# Nanobody design against a Vagococcus DUF2969 domain-containing protein

An exposed stretch of backbone needs hydrogen-bond partners, while the helix beside it mixes greasy side chains that need covering with acids that are costly to bury. This site on the DUF2969 domain-containing protein from Vagococcus asks a binder to handle both surfaces at once.

Target sequence: MMRKNKPVEVEIKETETIKDGKTIVCHQLFIGKKMIGEVLEVDSSKYEIKSEESFVGIAKTMDQGYEEVLRNWNLHN

Starting nanobody: QVQLQESGGGLVQAGGSLRLSCAASGNTSLIFRIGWYRQAPGKEREFVAAISRDGSADYADSVKGRFTISRDNAKNTVYLQMNSLKPEDTAVYYCASVYFGYWGQGTQVTVSS

Structure prediction before any mutation:
């Protein structure tokens, strides 16, 4: 009932992955051991957003990407 | 790292008003949702109000209609306007980043009858 207003500790881990033969930075968001989503930095103005490994959209900034992961996880930005 | 600093607490008579501020500094790009929480002596810390970057706000039932949360994103500051204060509102008030677990040190609010 009050889960959306109880503070949590989201941890962001930066890693690299290969996509279409290119190395790109991937920002993974975790609560505990569960990855709740990720933001792939395709270029400086294009960030691909995944929620639990499903593509959900594209953002123009990293912060917008994080916020969309959190909104999808239902923490109510 | 994010640092949160509360201010604006004090002693006030029942029916009075106070305005609390929560100033954020450091890596403020990670501040998406800020909440106010309070802890009275002998009680657990409880939710008061929270506001997201887009201005969407939530309130505990006990403060709805009396408290208003707002934010100034340019100043990285969140405000809690507390009206019609009751002795039951006496507590240490804390601000926190909801998603990342950073807490301020707290500010005392005391409402006398």
């Amino acid at each position: 009932m009050m889960r959306k207003n109880k503070p949590v500790e989201v941890e962001i881990k930066e890693t690299e992955t290969i996509k279409d033969g290119k190395t790109i930075v991937c920002h993974q968001l975790f609560i505990g051991k569960k990855m709740i989503g990720e933001v792939l930095e395709v270029d400086s103005s294009k960030y691909e957003i995944k929620s639990e490994e499903s593509f959900v959209g594209i953002a123009k900034t990293m912060d917008q990407g994080y916020e969309e992961v959190l909104r999808n996880w239902n923490l109510h930005n | 790292q994010v640092q949160l600093q509360e201010s604006g607490g004090g002693l006030v008579q029942a029916g009075g008003s106070l305005r609390l501020s929560c100033a954020a500094s450091g890596n403020t790009s990670l501040i998406f949702r800020i909440g106010w929480y309070r802890q009275a002596p002998g009680k657990e810390r409880e939710f008061v109000a929270a506001i997201s970057r887009d201005g969407s706000a939530d309130y505990a039932d006990s403060v709805k209609g009396r408290f208003t949360i707002s934010r100034d994103n340019a100043k990285n500051t969140v405000y809690l306007q507390m009206n019609s204060l009751k002795p039951e509102d006496t507590a240490v008030y804390y601000c926190a980043s909801v998603y990342f677990g950073y807490w301020g040190q707290g500010t005392q609010v005391t409402v006398s009858s």

Structures and outcomes alike are computed: a model's assessment of the interface, not an assay, decides each answer. Numbering runs sequentially along each chain and follows no antibody scheme.

In the starting model, the binder's CDR3 pairs backbone to backbone with target Val8 and Val10, and CDR1 rests against the target helix. CDR2 supplies salt bridges, while framework residues meet target Asn5 and Pro7. Every change is made in the binder, on the best design so far, called the template.

1. Were the binder to carry Ser29Leu, Arg33Tyr and Asp58Asn, how would it fare against the template? Prediction: Likely far worse. In the template, Ser29 grazes target Asp63, Arg33 hydrogen-bonds to target Asn5, and Asp58 forms a salt bridge with target Lys4. The variant has no reliable placement, perhaps because it removes charged groups facing a polar loop.

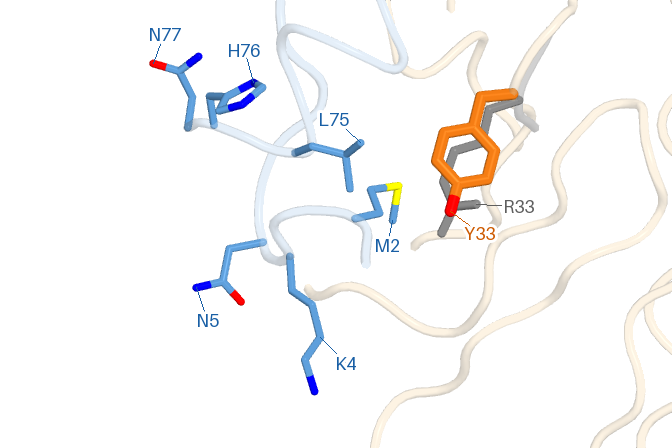
Arg33Tyr near target Lys4 and Asn5, with the old side chain gray, the new one orange and target residues blue. These views use one predicted model apiece and draw its polar contacts as dashes; the text goes by what most predictions agree on, which may be fewer bonds.

2. Would the variant with Ser56Pro, Asp58Val and Tyr99Ser outcompete the template? Prediction: No, plausibly it would lose heavily. Ser56 has no steady contact, but valine removes the acid facing target Lys4, and serine lacks the ring that Tyr99 lays against target Leu70. Proline may also distort CDR2. No dependable binding arrangement emerges.

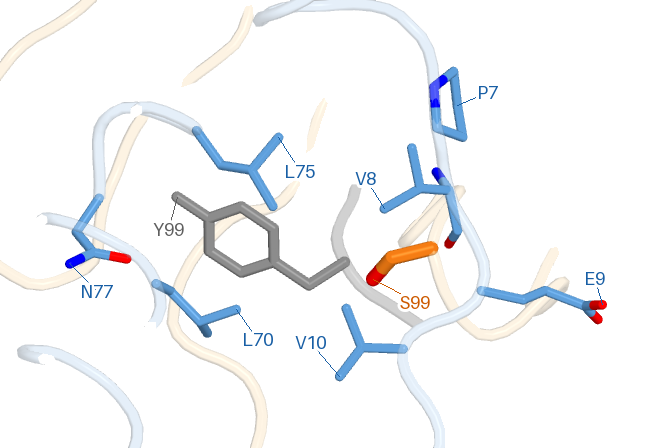
Tyr99Ser, laid onto the template's pose, near target Val10 and Leu70.

3. Is Leu30Asn with Ser52Lys favourable or unfavourable for binding? Prediction: Strongly unfavourable. Leu30 in CDR1 leans on target Tyr66, while Ser52 in CDR2 has no consistent partner. A polar amide may suit that aromatic surface poorly, or lysine may crowd its surroundings; the variant's position is too uncertain to tell.

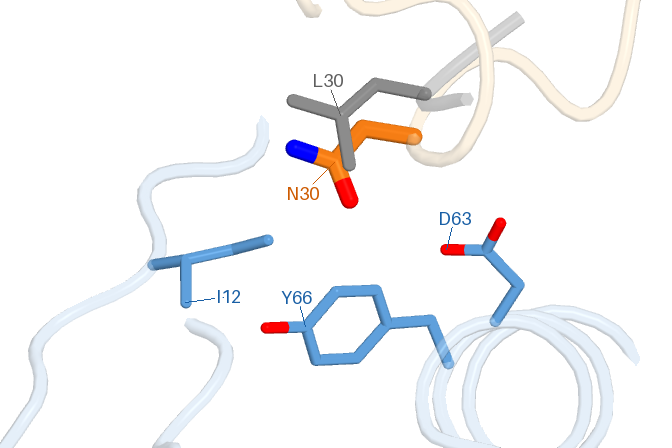
Leu30Asn, laid onto the template's pose, near target Ile12 and Tyr66.

4. Is the variant with Ser29Asn, Tyr99Gln and Gly101Asn expected to bind more strongly? Prediction: No, it appears to bind far more weakly. Ser29 only brushes the helix, but Tyr99 and Gly101 make backbone hydrogen bonds to target Val10 and Val8, respectively. Losing the ring and glycine's freedom may unsettle this pairing, though the new contacts remain unresolved.

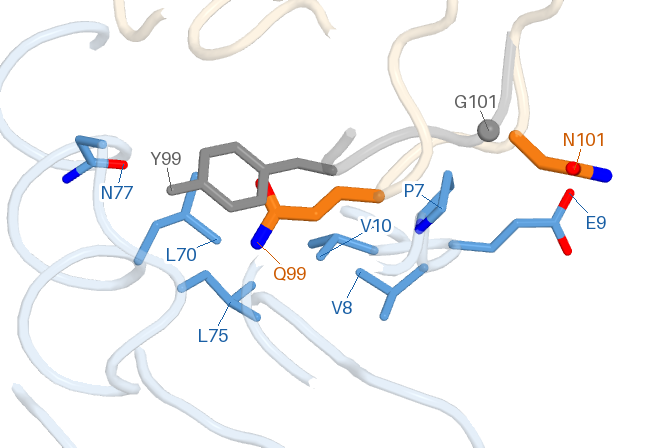
Tyr99Gln and Gly101Asn, superimposed on the template, near target Val8, Val10 and Leu70.

5. Could Tyr99Leu, Phe100Ile and Gly101Tyr give the binder a tighter hold? Prediction: No, a much looser hold. All these template residues pair with the target backbone, and Phe100 also covers target Val10 and Ile12. The replacements remain largely hydrophobic yet find no convincing fit, suggesting that shape matters in CDR3.

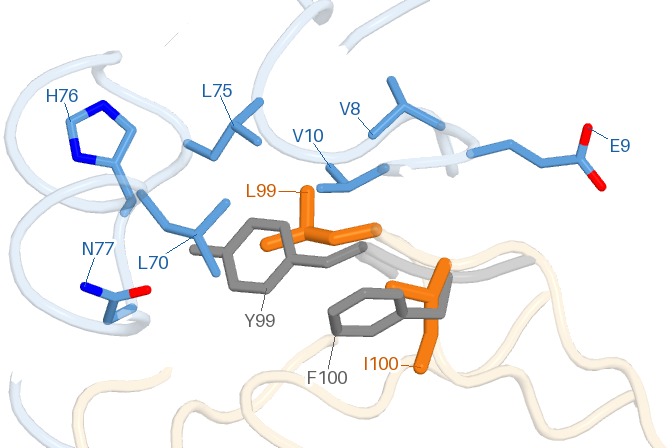
Tyr99Leu and Phe100Ile, superimposed on the template, near target Val10 and Leu70.

6. Is the variant with Ser52Lys, Arg53Ser and Asp58Pro an improvement or a regression in binding? Prediction: A large regression. In the template's CDR2, Arg53 pairs with target Glu67 and Asp58 with target Lys4. Neither serine nor proline can form a salt bridge, and lysine at the unengaged position 52 apparently cannot compensate. The modelled complex is unreliable.

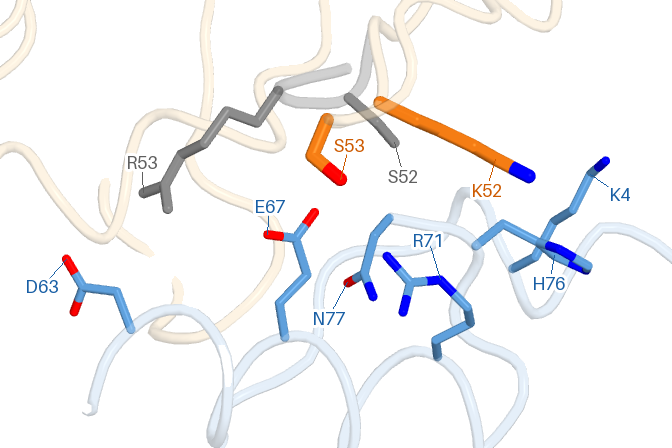
Arg53Ser and Ser52Lys, laid onto the template's pose, near target Glu67 and Arg71.

7. Were the binder to carry Arg33Tyr, Asp58Asn and Val98Gly, how would it compare with the template? Prediction: Likely much worse. As in variant 1, side chains that engage target Asn5 and Lys4 are replaced, and no clear placement results. Glycine may additionally loosen the backbone where Val98 bonds to target Val8.

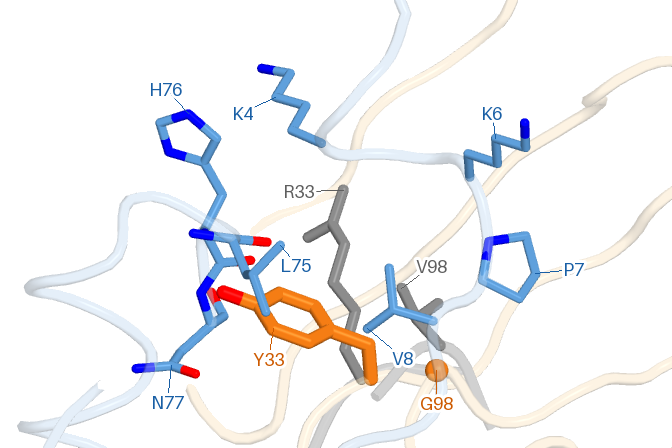
Arg33Tyr and Val98Gly, superimposed on the template, near target Lys4, Pro7 and Val8.

8. Would the variant with Phe32Tyr and Tyr99Thr outcompete the template? Prediction: No, plausibly it would lose by a wide margin. Phe32 nestles among target Asp63, Tyr66, Glu67 and Leu70, where an added hydroxyl may be costly to bury. Threonine probably falls short of target Leu70, which Tyr99 reaches. The new geometry is uncertain.

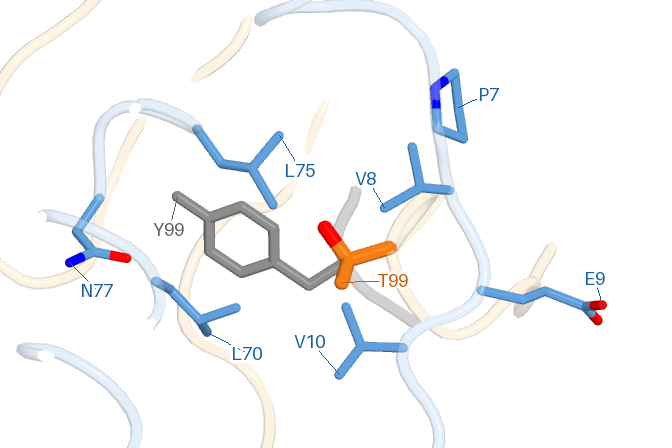
Tyr99Thr, laid onto the template's pose, near target Val10 and Leu70.

9. Is Phe32Tyr with Ser97Phe favourable or unfavourable for binding? Prediction: Highly unfavourable. The hydroxyl again lands on the helix-facing ring, while Ser97, which skims target Pro7, becomes bulky. No trustworthy complex emerges. Phe32Tyr recurs in a losing variant, but crowding at the base of CDR3 is also plausible.

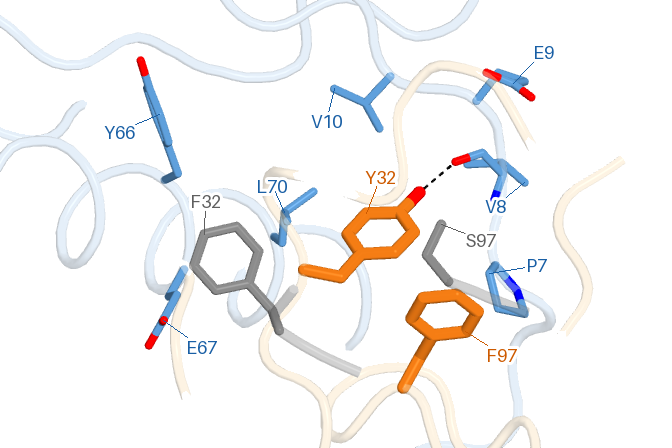
Phe32Tyr and Ser97Phe near target Pro7, Tyr66, Glu67 and Leu70.

10. Is the variant with Ser52Tyr and Asp54Ile expected to bind more strongly? Prediction: No, it appears to bind much more weakly. Both changes put larger, greasier side chains in CDR2. Neither original residue steadily touches the target, and the variant cannot be placed with confidence, so contacts do not explain the loss.

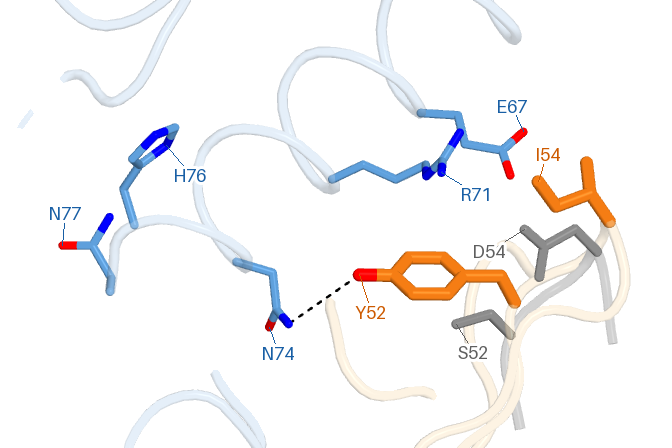
Ser52Tyr and Asp54Ile near target Glu67, Arg71 and Asn74.

11. Could Ser52Gln and Ser97Ile tighten the binder's hold? Prediction: No, the hold looks far looser. These serines offer little beyond Ser97's light touch on target Pro7, yet the variant has no settled position. Larger side chains may disturb the loops, although the contacts give no direct explanation.

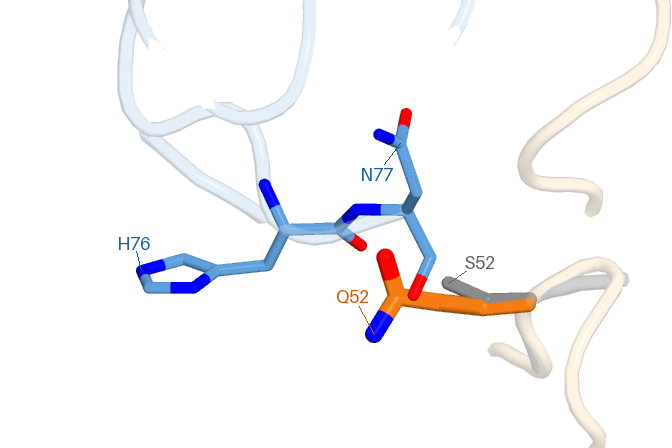
Ser52Gln, superimposed on the template, near target His76 and Asn77.

12. In terms of binding, is the variant with Ser52Thr, Val98Leu and Tyr99Phe an improvement or a regression? Prediction: A steep regression. Val98 and Tyr99 bond to target Val8 and Val10 through backbone atoms that the replacements also possess, and Ser52 has no steady partner. Why such conservative changes leave the fit uncertain is not evident.

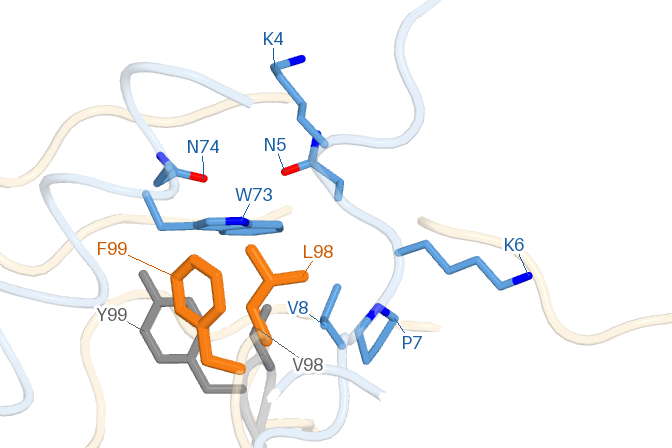
Tyr99Phe and Val98Leu near target Pro7, Val8, Trp73 and Asn74.

13. Were the binder to carry Ser29Ala and Arg53Tyr, how would it fare against the template? Prediction: Likely far worse. Alanine removes a hydroxyl near target Asp63, and tyrosine removes the charge paired with target Glu67. The new contacts are undetermined, but together with variant 6 this suggests that the acidic patch prefers a positive partner.

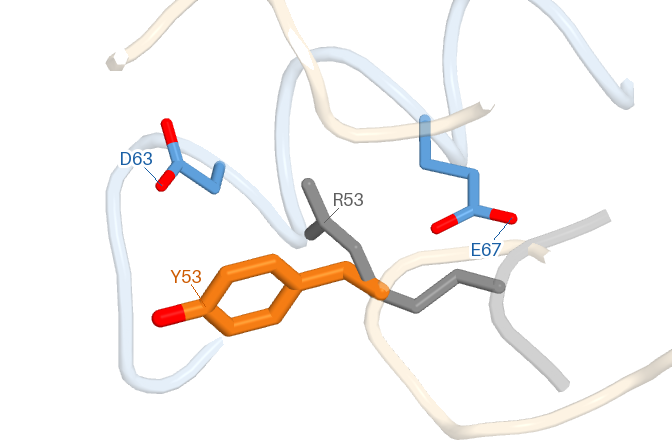
Arg53Tyr near target Asp63 and Glu67.

14. Would the variant with Arg33Thr and Asp58Trp outcompete the template? Prediction: No, plausibly it would fall far behind. Threonine lacks the reach that lets Arg33 bond to target Asn5, and tryptophan replaces the acid facing target Lys4 with a bulky ring. Either could suit this polar loop poorly, and the model finds no secure fit.

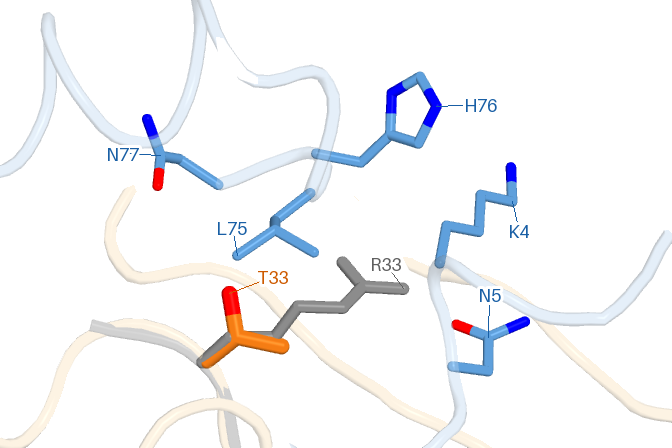
Arg33Thr, laid onto the template's pose, near target Lys4 and Asn5.

15. Is Ser97Ala with Tyr99Ala favourable or unfavourable for binding? Prediction: Strongly unfavourable, so the starting design is still the template. Ser97 only grazes target Pro7, making the loss of Tyr99's ring against target Leu70 the likelier cause. Alanine can still make backbone bonds, yet the variant lacks a reliable orientation.

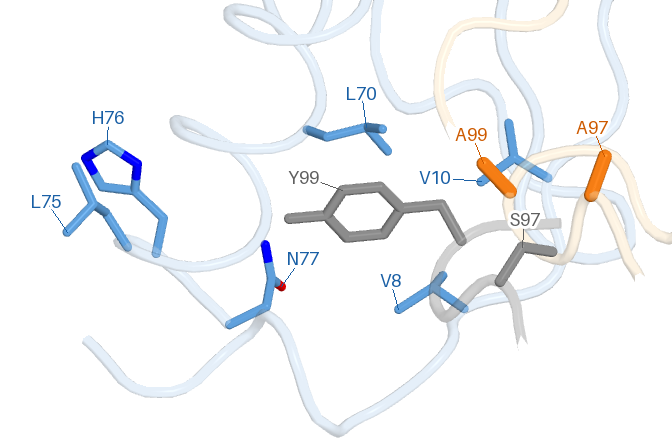
Tyr99Ala and Ser97Ala near target Val8, Val10 and Leu70.

16. Is the variant with Ile31Leu, Ala50Val and Asp58Glu expected to bind more strongly? Prediction: Yes, it appears to, and it becomes the template with all three changes. Position 31 has no steady contact before or after, and position 50 still just brushes target Asn5. Position 58 trades its salt bridge with target Lys4 for a hydrogen bond to target Asn5. Glutamate's extra methylene may help the acid reach that amide, but no change is tested alone.

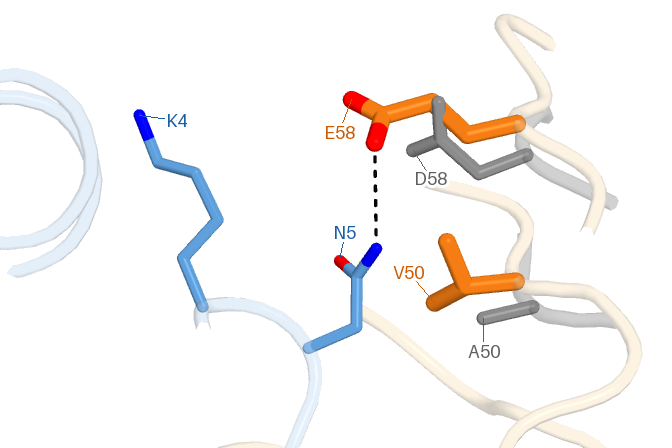
Asp58Glu and Ala50Val near target Lys4 and Asn5.

17. Could Ser29Arg and Gly101Val give the binder a tighter hold? Prediction: No, a much looser one. In the new template, Ser29 hydrogen-bonds to target Asp63, and Gly101 pairs with the backbone of target Val8. Arginine offers a complementary charge, yet no credible placement results. It may be too long, or branched valine may strain the backbone pairing.

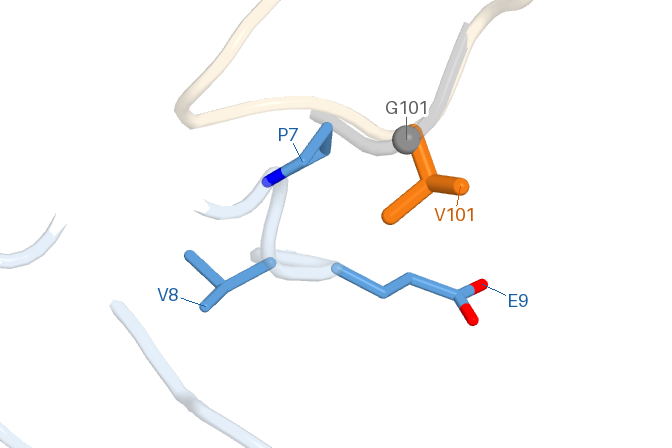
Gly101Val near target Pro7, Val8 and Glu9.

18. Is the variant with Leu30Phe, Arg33Asn and Ser97Leu an improvement or a regression in binding? Prediction: A major regression, leaving the template unchanged. Bulk is added beside target Tyr66 and Pro7, while the side chain that bonds to target Asn5 is shortened. Crowding or lost reach could be responsible; the new arrangement is too doubtful to say.

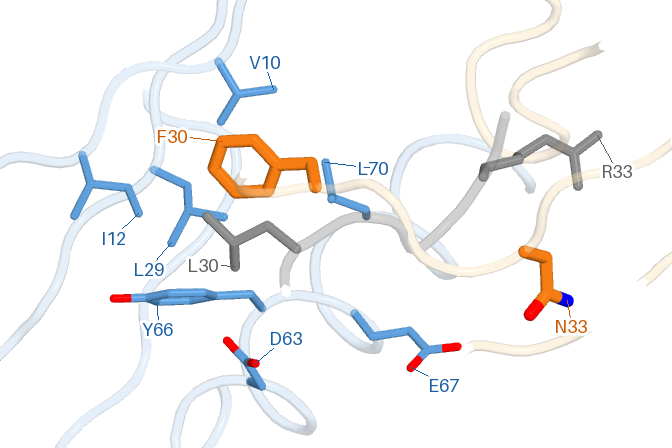
Leu30Phe and Arg33Asn with target Ile12, Asp63, Tyr66 and Leu70.

19. Were the binder to carry Ser29Ile and Ser56Asn, how would it fare against the template? Prediction: Likely better, and both changes are kept. Ile29 presses against target Asp63 in place of serine's hydrogen bond, while position 56 still has no steady contact. Elsewhere, binder Arg53 gains packing against target Glu67, and binder Leu30 loses its packing against target Tyr66. Isoleucine may reseat CDR1 on the helix, though an indirect contribution from Asn56 remains possible.

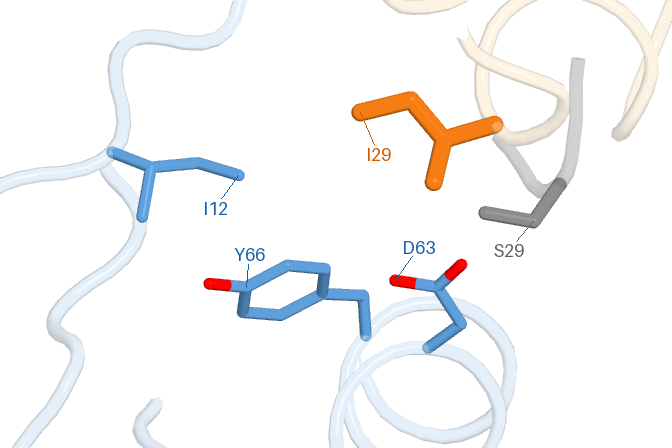
Ser29Ile, with the earlier binder laid onto the new pose, near target Ile12, Asp63 and Tyr66.

Variant 19 is the overall best, carrying Ser29Ile, Ile31Leu, Ala50Val, Ser56Asn and Asp58Glu. It is predicted to bind far better than the start, with moderate confidence in the modelled interface.

Final nanobody: QVQLQESGGGLVQAGGSLRLSCAASGNTILLFRIGWYRQAPGKEREFVAVISRDGNAEYADSVKGRFTISRDNAKNTVYLQMNSLKPEDTAVYYCASVYFGYWGQGTQVTVSS

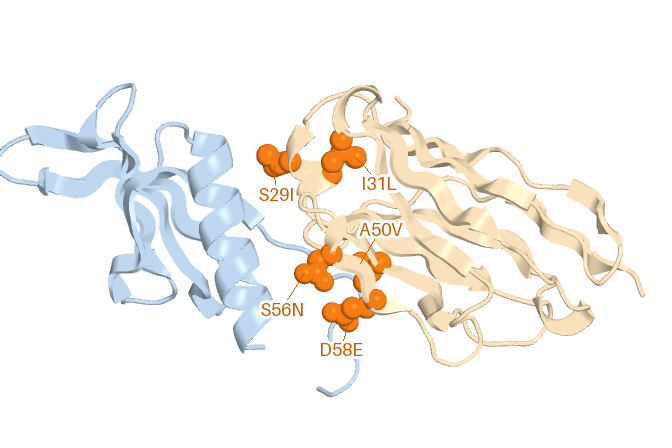
The whole final complex, with the target pale blue, the binder pale orange and side chains that differ from the start as orange spheres.

The predictions favour a CDR3 whose Val98, Tyr99 and Gly101 pair with the backbone of target Val8 and Val10, supported by aromatic side chains. In the final model, Tyr99 meets target Leu70, Trp73 and Asn74, and Phe100 covers target Val10, Ile12 and Leu70. Along the helix, they favour the binder's nonpolar Phe32 ring, accept branched Ile29, and retain positive Arg53 opposite target Glu67. At the target's Asn5 and Pro7 loop, they retain the binder's long hydrogen-bond donor Arg33 and framework aromatics Tyr37, Phe47 and Trp103. Both improved variants keep an acid at binder position 58, although its original salt bridge appears dispensable.

The predictions disfavour variants that replace the binder's interface rings or arginines, enlarge Ser52 or Ser97, or give Gly101 a side chain. Because every variant combines changes, these preferences for individual positions remain inferences.